# Nanobody design against an RlpA-like double-psi beta-barrel protein

The target was the RlpA-like protein double-psi beta-barrel domain-containing protein from unclassified Candidatus Omnitrophota.

Target sequence: MHEKVDAIFTSEVVKYGAASWYSESDPHINRHTANGEIFDDTAWTCASWEYPFGTFLEVTNIATWESVVCRVNDRGPAKRLGRRIDLTKSAFRQIGDLRKGLIQVRVISLKK

Starting nanobody (numbered sequentially along the chain): QVQLVESGGGLVQAGGSLRLSCAASGSVSDIVNWGWYRQAPGKQREVVATSSLYGPDNYADSVKGRFTISRDNDKNTVDLQMNNLKPEDTADYYCRATMIPSSTGAGPYWGQGTQVTVSS

All structures and outcomes here came from computational prediction, and none was measured.

## The CDR loops and the strand carrying target E58

Round 1 changed the nanobody's V to T at position 32, N to D at 58 and R to F at 96. When these mutations were modeled, the complex was greatly destabilized. V32 had packed against target E58, V69 and L110, N58 against target W65, and R96 had hydrogen-bonded to the target S67 backbone. The variant could not be placed reliably, so the cause stayed unclear, and the start remained the running best.

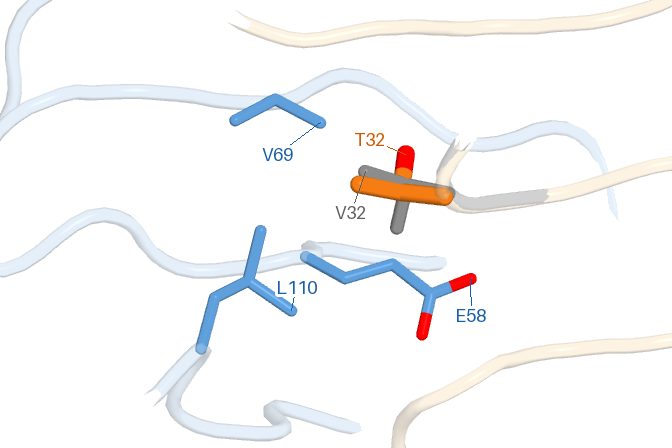
V to T at position 32, overlaid on the earlier pose near target E58, V69 and L110, with the old side chain gray, the new one orange and target residues blue. Only one of the repeated predictions is pictured each time, with dashes for its possible hydrogen bonds; a bond that most other predictions lack is treated as absent in the text.

Round 2 introduced D to R at position 30, N to Y at 58 and G to R at 105. The predicted result was tighter binding, and all three were carried forward. Y58 lay against target W65 as the asparagine had, and its ring may have covered the tryptophan better. R30 only grazed target K111 and R105 made no lasting contact, but no mutation was tested alone.

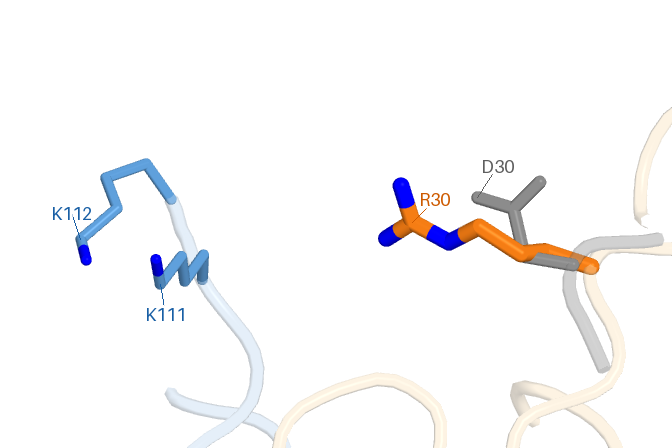
D to R at position 30, with target K111 and K112.

Round 3 made G to N at position 55 in CDR2 and I to V at 100 in CDR3. Relative to the running best, the pair was likely detrimental to binding. Where glycine had hardly touched the target, N55 hydrogen-bonded to target E58 and packed against R106. However, binder N33 lost its hold on target S67, and binder P56 its backbone hydrogen bond to target R106. V100 still met target F56, with less nonpolar surface to offer.

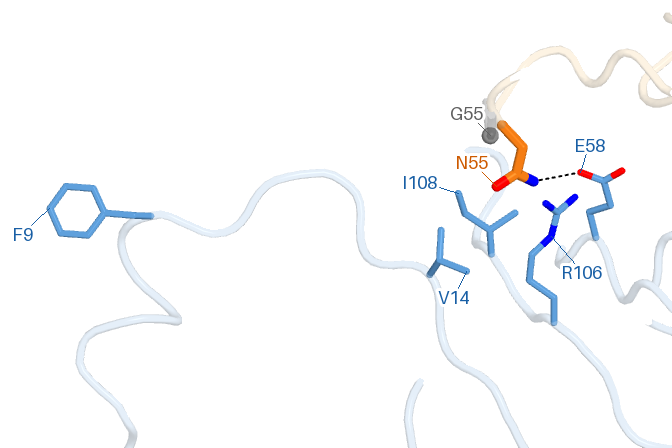
G to N at position 55, with target E58, R106 and I108.

Round 4 tried G to P at position 55 and G to D at 107. In the model, the complex was destabilized. P55 made no lasting contact, and the backbone hydrogen bond from binder P56 to target R106 disappeared again, perhaps because proline constrained the loop. D107 pressed against target W44, putting a charge on an aromatic surface that glycine had only brushed.

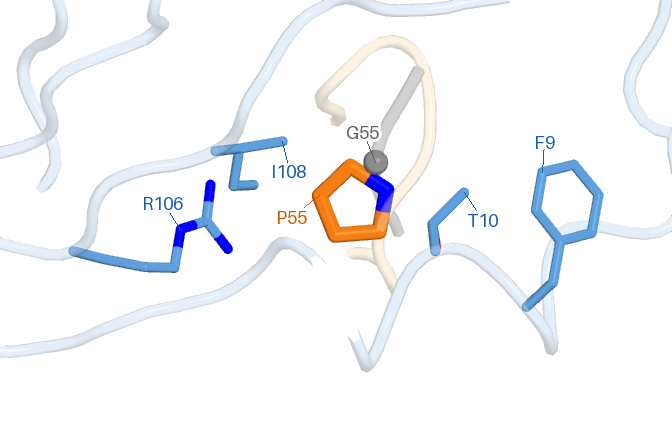
G to P at position 55, with target F9, R106 and I108.

Round 5 combined Y to W at position 54, P to S at 56 and R to H at 96. Weaker binding was predicted. W54 kept the contact with target L110 and added E58. S56, though, gave up proline's packing on target F9 and its backbone bond to R106, while H96 no longer reached target E66 or S67. These losses plausibly outweighed the larger ring.

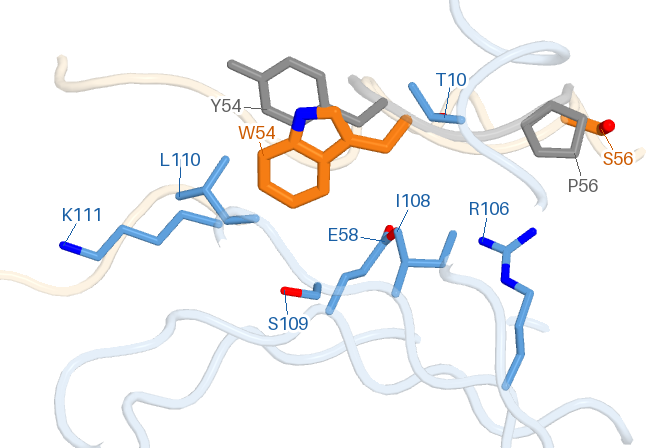
Y to W at position 54 and P to S at 56, with target E58, R106 and L110.

## CDR3 beside target W44

Round 6 changed T to V at position 98 and P to G at 108. Together they were likely beneficial for binding, and both joined the running best. V98 traded threonine's hydrogen bond to the target S67 backbone for packing against S67, and kept its contact with V68. G108 surrendered most of proline's contact with target W44 and Q94. A nonpolar side chain may have suited this valine-rich strand, or glycine may have let the loop settle, but the contacts alone did not explain the gain.

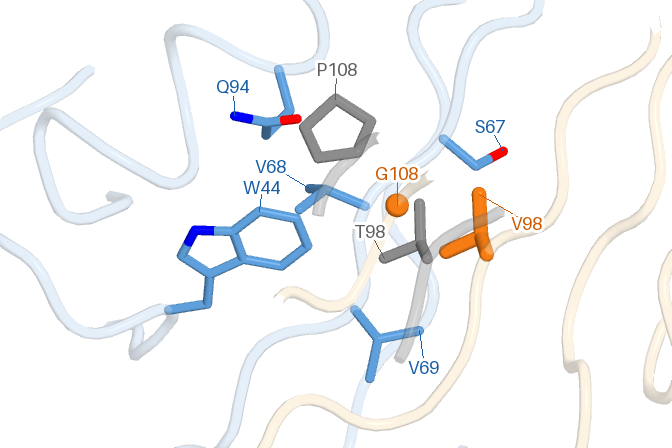
T to V at position 98 and P to G at 108, with target W44, S67, V68 and Q94.

## CDR2 and the patch around target L110

Round 7 introduced R to W at position 30, Y to V at 54 and Y to L at 58. The modeled complex was destabilized. W30, unlike the arginine, packed against the target, at F9, and L58 stayed on target W65. V54 lay against target E58, I108 and L110 but lost tyrosine's contact with F9 and its backbone bond to S11. The nanobody shifted, and its framework Y37 lost a hydrogen bond to the target W65 backbone.

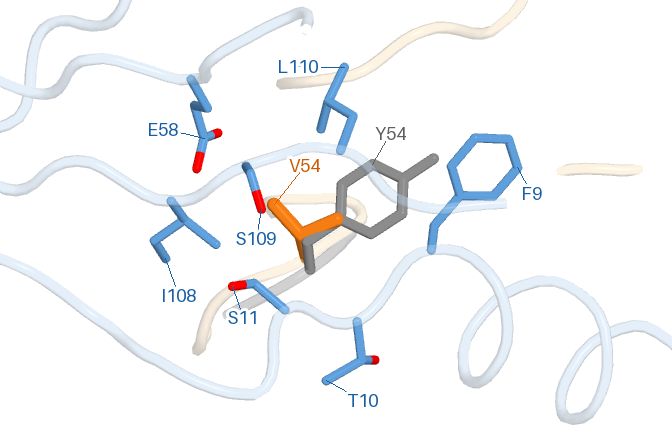
Y to V at position 54, with target F9, S11, I108 and L110.

Round 8 paired Y to L at position 54 with S to D at 103. Predicted binding was essentially unaltered, so the running best stood. In a shifted pose, L54 packed against target I108 and L110, apparently making up for the lost F9 and S11 contacts. Position 103 stayed clear of the target with either side chain.

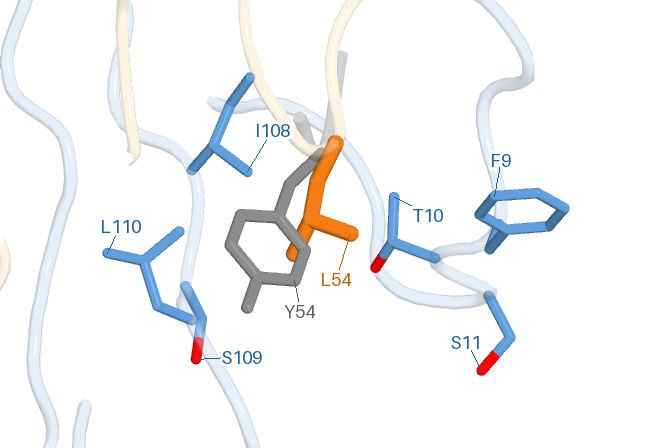
Y to L at position 54, with target F9, I108 and L110.

Round 9 made S to I at position 52, P to V at 56 and P to N at 101. The set was likely very detrimental to binding. S52 had hydrogen-bonded to target E58, which isoleucine's side chain could not do. V56 lost a faint contact with target R106, and N101 left target W44 and V69. The nanobody moved and loosened its grip on target W65 and S67, possibly because a bulky nonpolar group fitted poorly beside the glutamate.

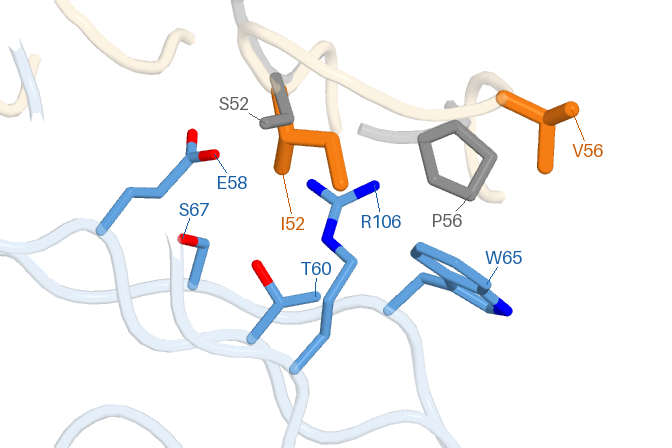
S to I at position 52 and P to V at 56, with the old binder overlaid on the new pose near target E58, S67 and R106.

Round 10 tested Y to L at position 54 with G to A at 55. When these were modeled, the complex was about as stable as the running best, and neither was kept. The pose shifted, and L54 rested against target S11, E58, I108 and L110, again suggesting that an aromatic ring was unnecessary here. A55, like glycine, only skimmed the target.

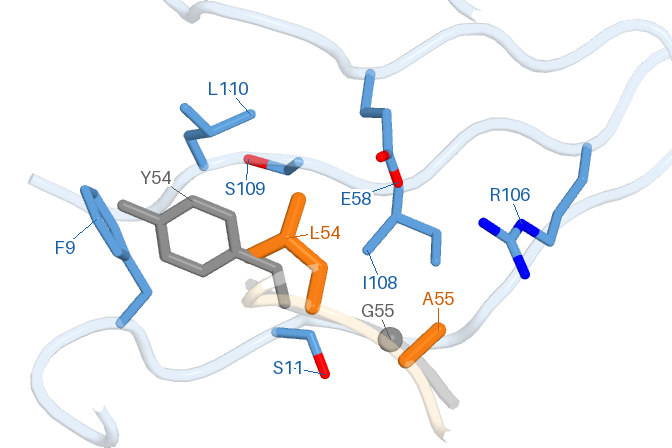
Y to L at position 54 and G to A at 55, with target S11, E58, I108 and L110.

## CDR1, CDR3 and the strand carrying target S67

Round 11 changed R to P at position 96 and P to I at 101. Predicted binding was about the same, and the running best stayed. P96 lost the hydrogen bond to the target S67 backbone, and I101 the packing on target W44 and V69. As the pose shifted, binder V98 moved onto target W44 and binder R30 bonded to the target K111 backbone, which may have compensated.

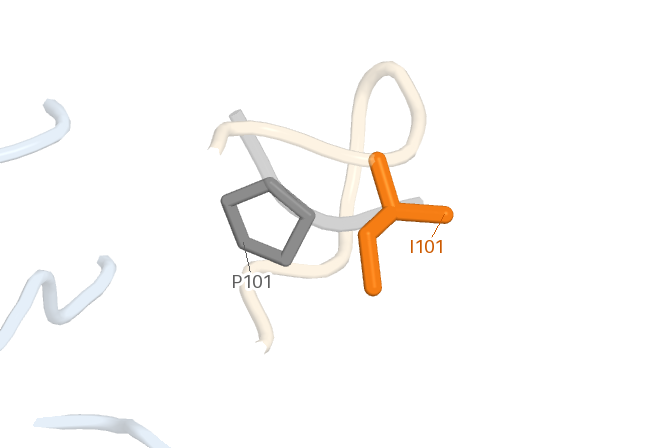
P to I at position 101, with the old binder overlaid on the new pose and no target residue close enough to draw.

Round 12 introduced V to R at position 32 and N to K at 33. These were likely to be severely detrimental to binding. V32 had rested against target E58, V69 and L110, while N33 had hydrogen-bonded to target E58 and S67. No reliable pose emerged. Long, charged side chains probably could not fit these close contacts, even with an acidic residue nearby.

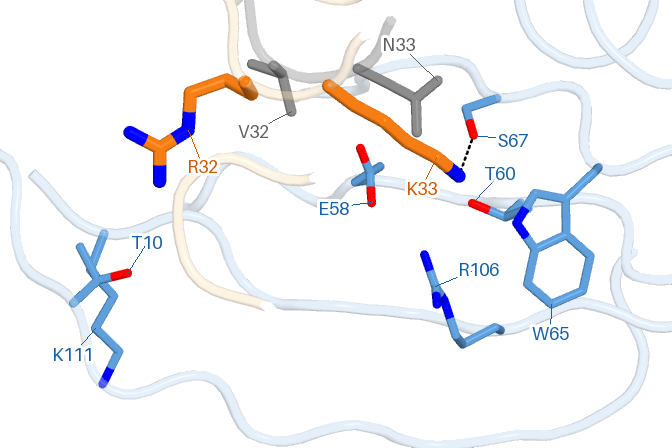
V to R at position 32 and N to K at 33, with target E58, W65 and S67.

Round 13 made S to L at position 29 and P to L at 101. The complex was stabilized in the model, and this became the running best. Neither leucine made lasting contact, although P101 had packed against target W44 and V69. Binder V98 took over both of those contacts, and binder R96 moved its hydrogen bond from target S67 to Q94. The benefit seemed indirect, perhaps from a rearranged CDR3.

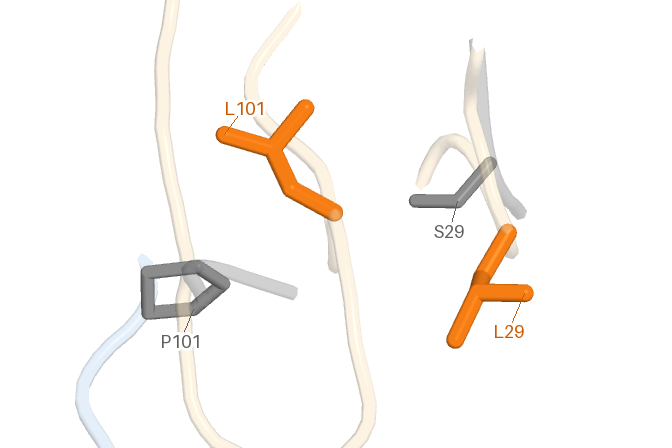
S to L at position 29 and P to L at 101, with the old binder overlaid on the new pose and no target residue close enough to draw.

Round 14 combined R to Y at position 96, G to L at 107 and G to S at 108. Much weaker binding was predicted. Y96 lost the hydrogen bond to target Q94. S108 packed against target W44, while L107 hardly touched it. The framework also suffered, with binder Y37 losing target W65 and E66, and binder R45 its salt bridge to E66. Added bulk in CDR3 may have disturbed the neighboring surface.

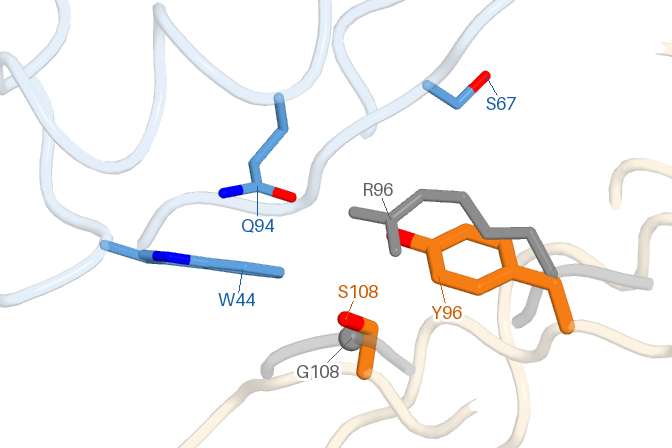
R to Y at position 96 and G to S at 108, with target W44, S67 and Q94.

Round 15 paired I to G at position 100 with G to L at 107. Relative to the running best, this was likely highly detrimental to binding. Glycine removed the side chain that had packed against target F56, and L107 again added little at target W44. Binder V98 left W44, and binder T104 lost a backbone hydrogen bond to target R71, suggesting wider disruption of the loop.

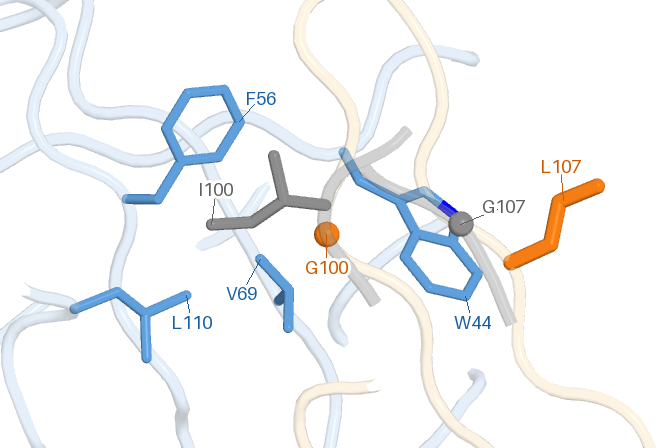
I to G at position 100 and G to L at 107, with target W44, F56 and V69.

## CDR2 and the framework near target W65

Round 16 changed G to A at position 55, Y to N at 58 and R to A at 105. The modeled complex was largely unaffected, and the running best was retained. A55 and A105 remained marginal contacts, and N58 still met target W65, which cast doubt on the tyrosine's role in round 2. Binder R45 lost its salt bridge, while binder Y37 moved its hydrogen bond from target W65 to E66.

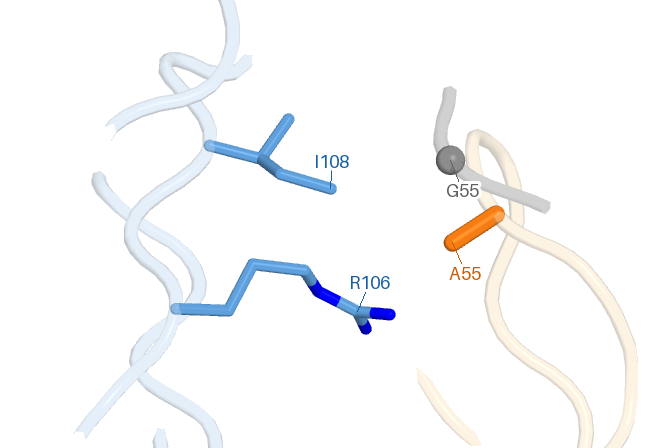
G to A at position 55, with target R106 and I108.

Round 17 introduced S to D at position 52, Y to I at 54 and P to Y at 56. Predicted binding was roughly unaltered, so none was adopted. D52 replaced the hydrogen bond to target E58 with an unfavorable pairing of like charges, but formed a salt bridge with target R106. I54 packed against target F9 and I108 instead of L110, and Y56 reached target W65. These gains apparently balanced lost framework contacts with target W65 and E66.

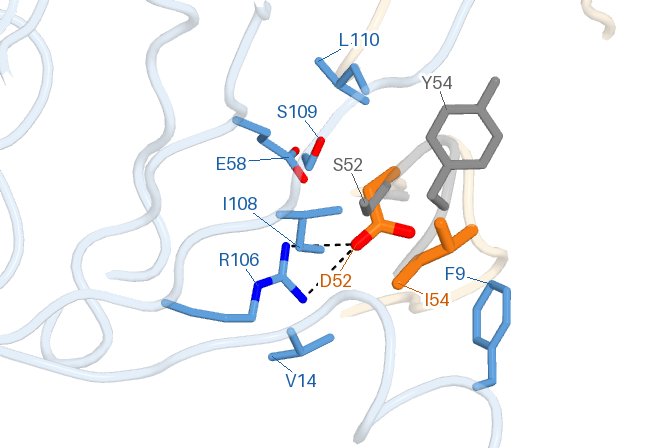
S to D at position 52 and Y to I at 54, with target F9, E58, R106 and I108.

## The interface as a whole

The best design came from round 13 and carried L29, R30, Y58, V98, L101, R105 and G108. It had a confidently modeled interface and was predicted to bind far better than the start.

Its sequence: QVQLVESGGGLVQAGGSLRLSCAASGSVLRIVNWGWYRQAPGKQREVVATSSLYGPDYYADSVKGRFTISRDNDKNTVDLQMNNLKPEDTADYYCRAVMILSSTRAGGYWGQGTQVTVSS

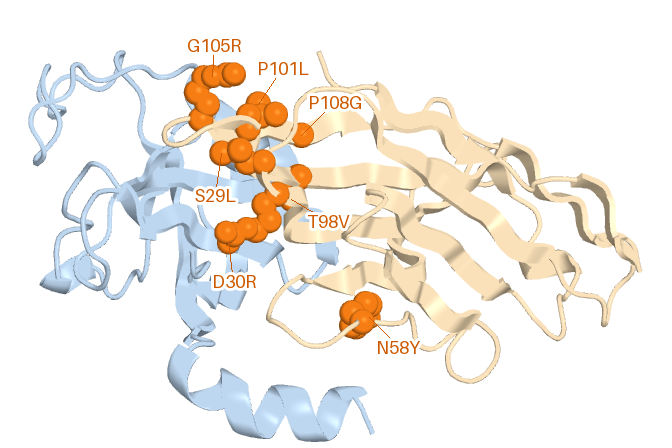
The final complex, with the target pale blue, the binder pale orange and side chains that differ from the start as orange spheres.

Because mutations always came in groups, the preferences for individual positions were inferences. The predictions favored keeping the nanobody's V32 against target V69 and L110, with small polar N33 and S52 hydrogen-bonding to target E58. In CDR3 they favored nonpolar side chains: V98 against target W44 and S67 to V69, and I100 against target F56. Binder Y37, R45, V47 and Y58 covered target T64 to E66, although some of these contacts could be traded at no predicted cost.

Position 54 accepted tyrosine, leucine or isoleucine near target I108 and L110, and position 55 suited glycine or alanine. The predictions argued against polar or charged replacements for V32, lysine at 33, isoleucine at 52 and a shorter side chain at 100. They also disfavored replacing G107 or putting a ring from phenylalanine, histidine or tyrosine at 96, where arginine bonded to target Q94 but proline was tolerated.